The target is an FeS cluster biogenesis domain-containing protein from Paenibacillus, or possibly one domain of it.

Target sequence: MKITFSPAAIERLTSELSGQSSRLKLLYDTEGCGCVMNGVPTLLRIEQPEEGDVKAVSSPYEIWYEKRYEVFFEDELKVDYRPGTPSFILRSDNQTYTTHLLLLK

Starting binder, a minibinder of 85 residues: HPRLSFRARVYPDGSTRLEYPKEGLSDKEESFMYALEFVLEKLAKAESREEVEEKMEEIARIFHRKYGDRFEPDLEDFFEQFLNQ

The site centred on a helical stretch of the target, from Lys67 to Phe72. Around it lay loops carrying Thr30, Glu31, Cys35 to Asn38, Phe73 to Asp75, and Gln95. This surface mixed greasy side chains, such as Met37, Val71 and Phe72, with charged ones, and the binder faced it with its first two helices.

Each step made one substitution in the incumbent, the best design up to that point. All structures and binding effects here are model predictions, and experiments might show something different.

## Step 1: A35V

With A35V in its first helix, the binder was predicted to bind far worse. Ala35 had rested against the target's Val71, and the valine variant had no reliable placement on the target. Valine is bulkier than alanine and less comfortable in a helix, so a plausible reading is that this close approach suited a small, helix-friendly side chain. The starting design remained the incumbent.

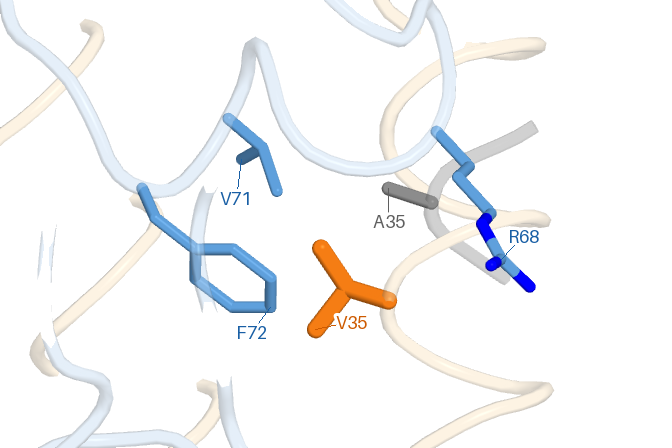
A35V beside the target's Arg68, Val71 and Phe72, with the old side chain in gray, the new one in orange and target residues in blue. In every panel, a dashed line is a polar contact in that particular model; the description keeps to bonds found in a majority of the models.

## Step 2: R65G

R65G, in the second helix, made predicted binding much worse. The binder's Arg65 had formed a hydrogen bond to the backbone of the target's Phe72, and with glycine there the complex could not be modelled with confidence. Glycine removes the side chain and also tends to loosen a helix. Either could have contributed, so the loss could not be pinned on the hydrogen bond.

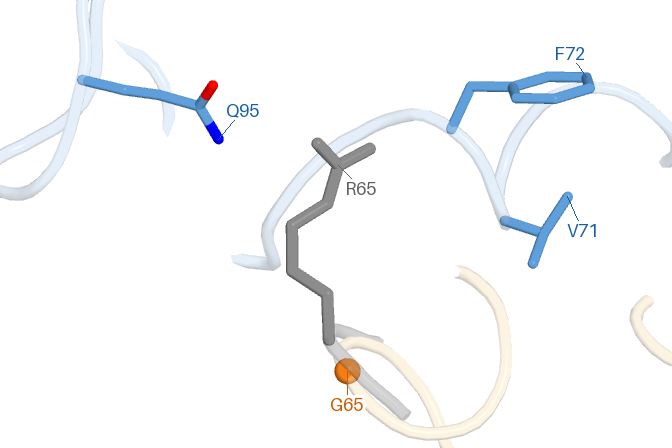
R65G, laid onto the earlier design's pose, with the target's Val71, Phe72 and Gln95.

## Step 3: E41A

The E41A variant was also predicted to bind far worse. Glu41, on the binder's first helix, had only grazed the target's Arg68, yet the alanine version had no dependable binding position. An acidic group near an arginine may offer some attraction, but so faint a contact did not explain so large a loss.

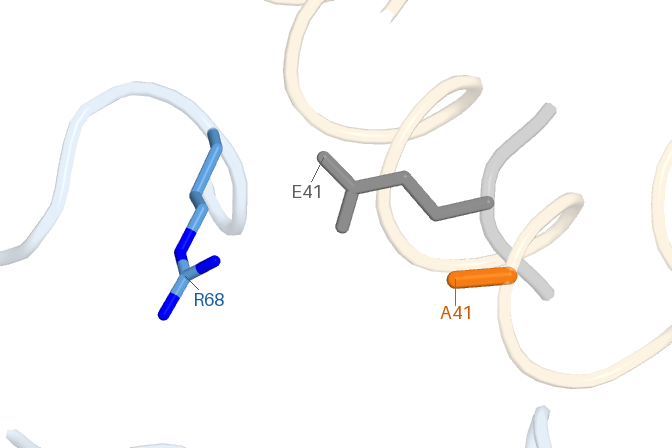
E41A and the target's Arg68.

## Step 4: E30Q

After E30Q, the prediction was for much worse binding. Glu30, in the binder's first helix, had lain against the target's Lys67, while the glutamine variant's placement was uncertain. Glutamine keeps nearly the same shape but drops the negative charge. That suggested the charge was useful beside the lysine, although the original contact was not a salt bridge.

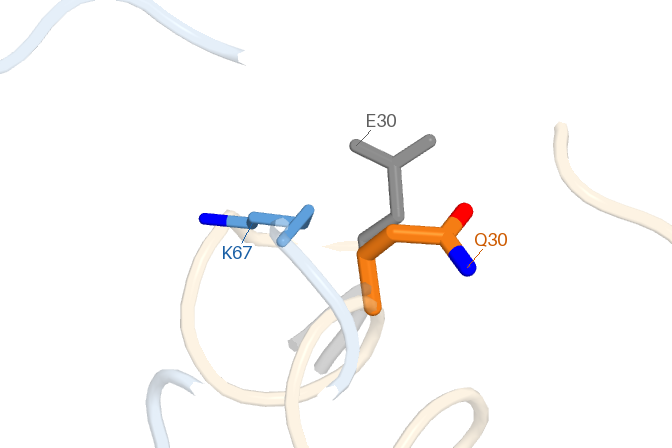
E30Q and the target's Lys67.

## Step 5: E41D

E41D gave a design predicted to bind far worse than the incumbent. Aspartate retained the charge of the binder's Glu41 on a shorter side chain, but no convincing complex emerged. Since alanine had fared poorly too, glutamate's reach toward the target's Arg68 may have mattered, or its combination of charge and helix preference. The marginal contact left the cause unclear.

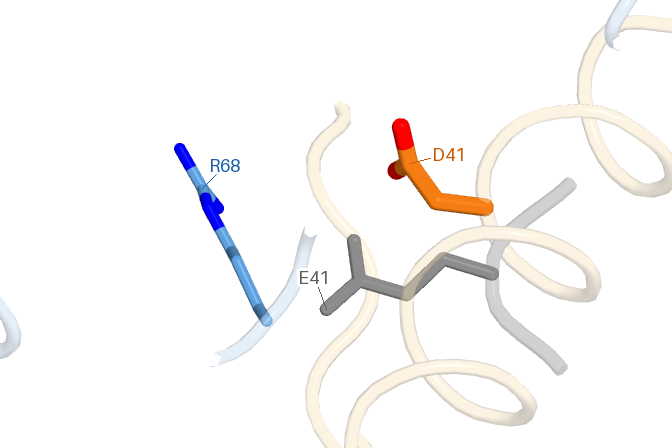
E41D and the target's Arg68.

## Step 6: K66E

Reversing a charge in the second helix with K66E left the binder predicted to bind far worse. Lys66 had stretched along the target's Glu70 and Val71, donated a hydrogen bond to the backbone of Phe73 and formed a salt bridge with Asp75. The glutamate variant found no trustworthy position. It could not act as that donor, and it would bring negative charge to an already acidic patch, which probably accounted for the result.

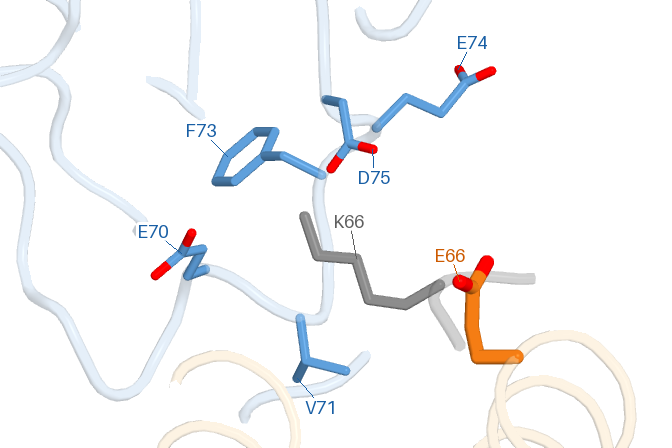
K66E with the target's Glu70, Val71, Phe73, Glu74 and Asp75.

## Step 7: P73D

With P73D in its third helix, the binder was predicted to bind better, and this design became the incumbent. Neither the proline nor the aspartate made steady contact with the target, so the interface did not explain the gain. Replacing proline frees the backbone and restores an amide hydrogen, which may have helped the binder's own fold.

Elsewhere, the binder's Arg65 lost its hydrogen bond to the backbone of the target's Phe72. That bond therefore seemed dispensable, and the harm from R65G may have owed more to putting glycine in a helix.

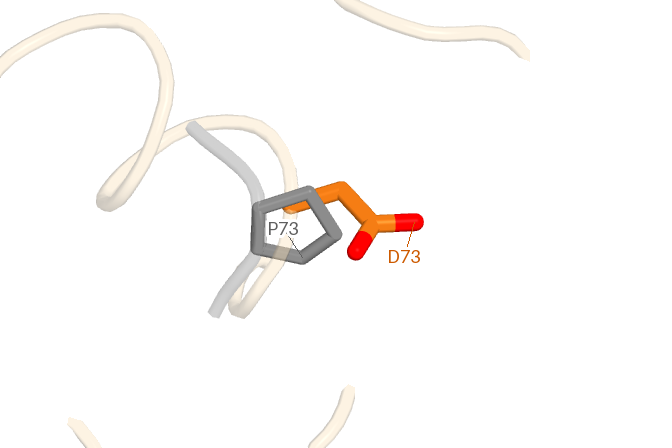
P73D, with no target residue close enough to be drawn.

## Step 8: K55I

K55I, in the second helix, was predicted to bind about as well as the incumbent. The binder's Lys55 had leaned on the target's Val36. Isoleucine touched both Val36 and Met37, and the neighbouring binder residue Glu54 also came against Val36. A greasy side chain suits those partners, but lysine's long hydrocarbon stem may already have served well enough. The extra contact brought no clear benefit, and Lys55 stayed.

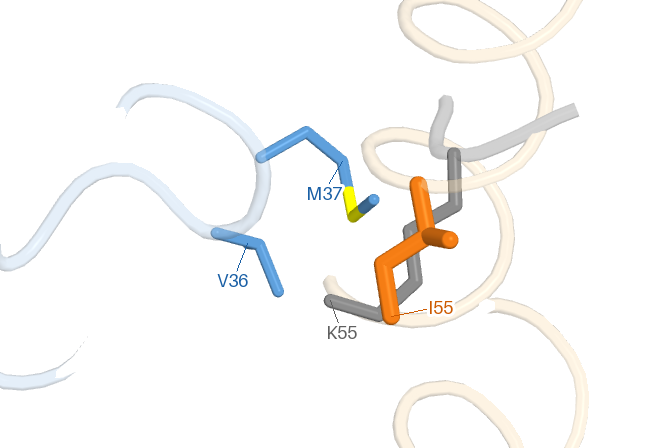
K55I with the target's Val36 and Met37.

## Step 9: E58W

Predicted binding became far worse with E58W. Glu58, on the binder's second helix, had nestled against the target's Met37 and formed a hydrogen bond to its backbone. The tryptophan variant could not be placed reliably. A carboxylate can accept a hydrogen bond from an exposed backbone amide, which tryptophan cannot do in the same way, and the large ring may also have been hard to accommodate.

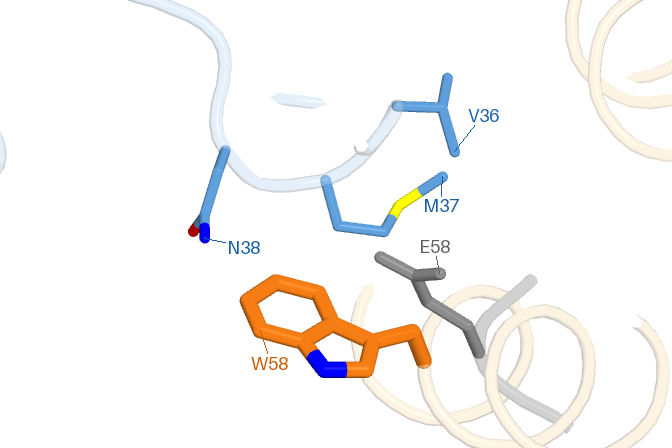
E58W with the target's Val36, Met37 and Asn38.

## Step 10: Y34K

Y34K, in the first helix, was predicted to bind better and joined P73D in the incumbent. The binder's Tyr34 had contacted the target's Lys67, whereas the lysine lay along both Lys67 and Arg68. Elsewhere, the binder's Asp27 gained a salt bridge with Lys67, though it also came near the like-charged Glu70 of the target.

Charge alone would argue against placing lysine beside basic residues. However, these side chains have long, flexible stems that can lie together while their tips point into water. The gain may have come from that fit, from the new salt bridge, or from both.

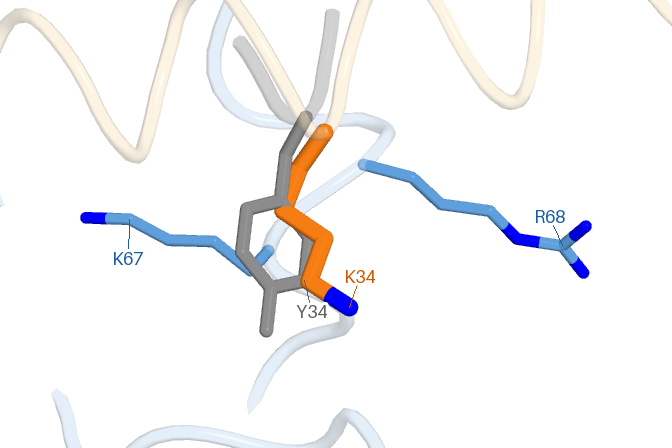
Y34K with the target's Lys67 and Arg68.

## Step 11: I62L

Swapping isomers in the second helix with I62L left predicted binding essentially unchanged. The binder's Ile62 had sat against the target's Met37 and Phe72. Leucine kept those partners and reached Val71 as well, while the binder's Phe38 lost touch with Met37. The position appeared to accept either shape of medium-sized hydrophobic side chain, with contacts redistributed for no net gain. Ile62 was retained.

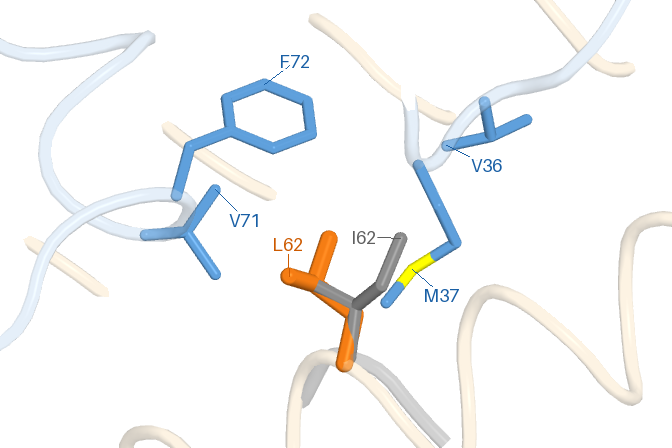
I62L with the target's Val36, Met37, Val71 and Phe72.

## Step 12: F38N

The F38N variant was predicted to bind far worse. From the binder's first helix, Phe38 had fitted among the target's Thr30, Met37, Arg68, Tyr69 and Phe72, spanning the loops and the helical stretch. With asparagine, there was no credible docked arrangement. A small polar amide would leave much of that space empty and offer little to its greasy and aromatic walls, suggesting that the ring was a central anchor.

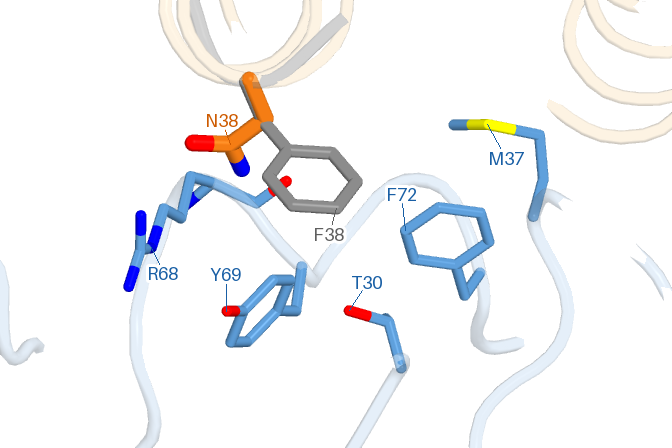
F38N, laid onto the earlier design's pose, with the target's Thr30, Met37, Arg68, Tyr69 and Phe72.

## Step 13: K66S

K66S brought a prediction of much worse binding. Serine still touched the target's Val71, but gave up lysine's contact with Glu70, its hydrogen bond to the Phe73 backbone and its salt bridge with Asp75. The binder's Lys28 picked up a salt bridge with Asp75, and its Arg65 regained the bond to the target's Phe72 backbone, yet these did not compensate.

Unlike glutamate, serine introduced no repulsive charge. Together, the two substitutions implied that lysine's length and positive tip were valuable at this particular position.

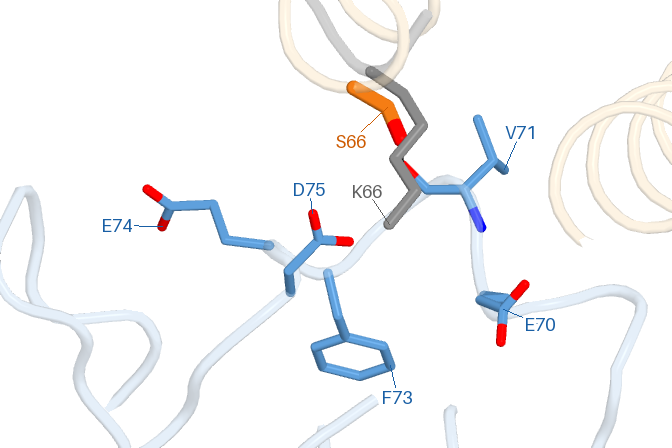
K66S with the target's Glu70, Val71, Phe73, Glu74 and Asp75.

## Step 14: E58R

With E58R, the design was predicted to bind far worse than the incumbent. The binder's Glu58 had held the target's Met37 through close contact and a backbone hydrogen bond, and the arginine variant's position was left unresolved. Arginine is long and polar, but it donates hydrogen bonds where glutamate accepts them. Like tryptophan, it probably could not supply what this stretch of backbone needed.

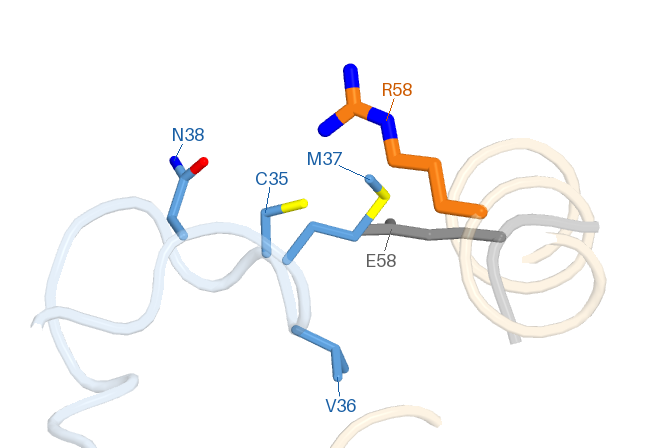
E58R with the target's Cys35, Val36, Met37 and Asn38.

## Step 15: S15T

S15T made no real difference to predicted binding. The position lay on the binder's second strand, and neither serine nor threonine had steady contact with the target. Threonine generally suits strands, but this conservative substitution offered no evident advantage and was not carried forward.

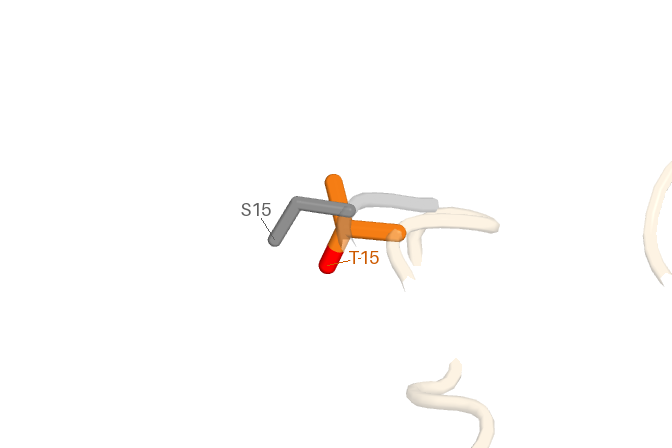
S15T, with no target residue near enough to be drawn.

## Step 16: E58I

Far worse binding was predicted for E58I. Isoleucine might have complemented the side chain of the target's Met37, but it could not reproduce Glu58's hydrogen bond to the backbone, and the variant had no well-defined place on the target. Aromatic, basic and aliphatic replacements had now all fared badly. Their shared lack of a carboxylate was the simplest explanation.

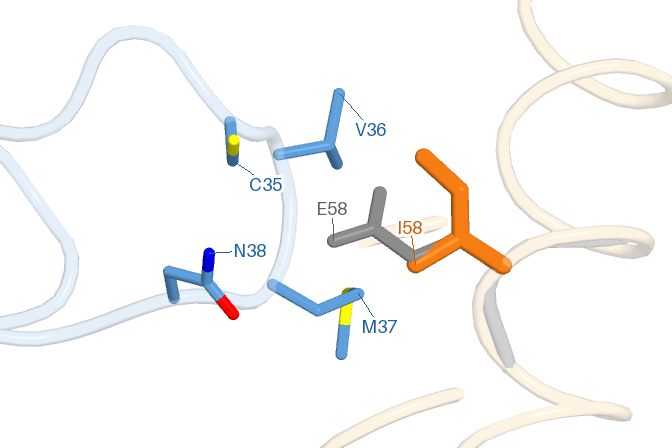
E58I, laid onto the earlier design's pose, with the target's Cys35, Val36, Met37 and Asn38.

## Step 17: A35D

The binder carrying A35D was predicted to bind far worse. Where Ala35 had met the target's Val71, aspartate would press a charge against a greasy surface, and no reliable complex resulted. Valine had been costly too, so polarity was unlikely to be the whole story. Both replacements are larger than alanine and less favourable in a helix, consistent with a tight spot suited to a methyl group.

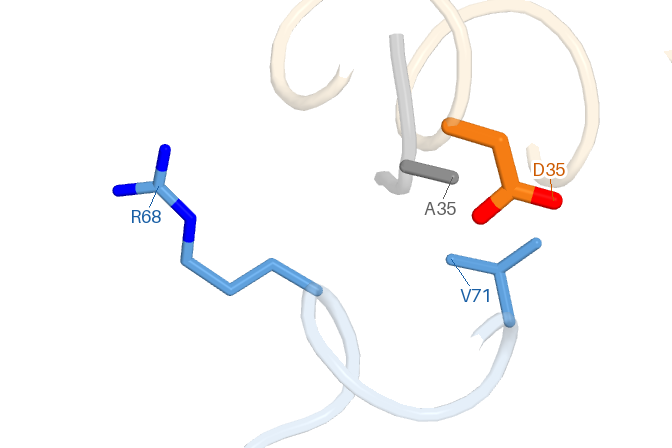
A35D with the target's Arg68 and Val71.

## The resulting design

The best design overall carried P73D and Y34K. It was predicted to bind far better than the starting binder, and its interface was modelled with confidence.

Final sequence: HPRLSFRARVYPDGSTRLEYPKEGLSDKEESFMKALEFVLEKLAKAESREEVEEKMEEIARIFHRKYGDRFEDDLEDFFEQFLNQ

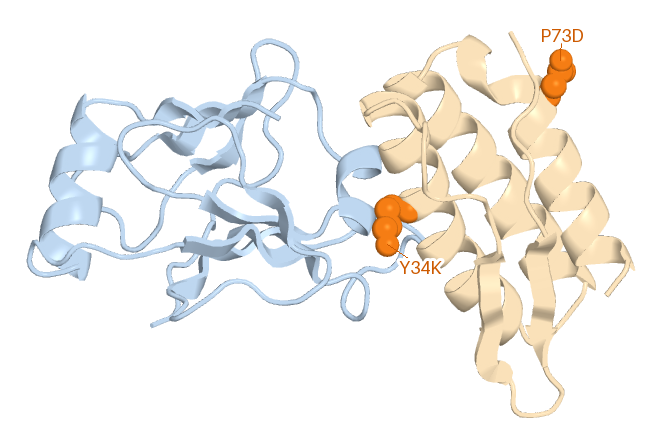
The whole final complex, with the target in pale blue, the binder in pale orange and the side chains that differ from the start as orange spheres.

## What this target wants from a binder

The predictions favored a hydrophobic centre over the target's Met37, Val71 and Phe72. On the binder, that meant a large aromatic ring at position 38, a small alanine at 35, and isoleucine or leucine at 62. The binder's Ile59, Phe63 and Tyr67 completed the patch, though none was varied.

Around this centre, the predictions favored specific polar partners: the binder's Glu58 for the backbone of the target's Met37, and its Lys66 for the target's Phe73 backbone and Asp75. Beside the target's Lys67 and Arg68, lysine was preferred to tyrosine at binder position 34, accompanied by a salt bridge from the binder's Asp27. Glutamate was best kept at binder positions 30 and 41, and aspartate was preferred to proline at 73, although direct contacts explained little of this.

The substitutions to avoid, by these predictions, were those that enlarged the binder's Ala35, put a small polar group in place of Phe38, removed the carboxylate at 58, shortened or reversed the charge of Lys66, or introduced glycine at 65. Extra greasy contact at position 55 earned nothing by itself, while the modelled binding depended heavily on keeping the central fit and its flanking polar anchors intact.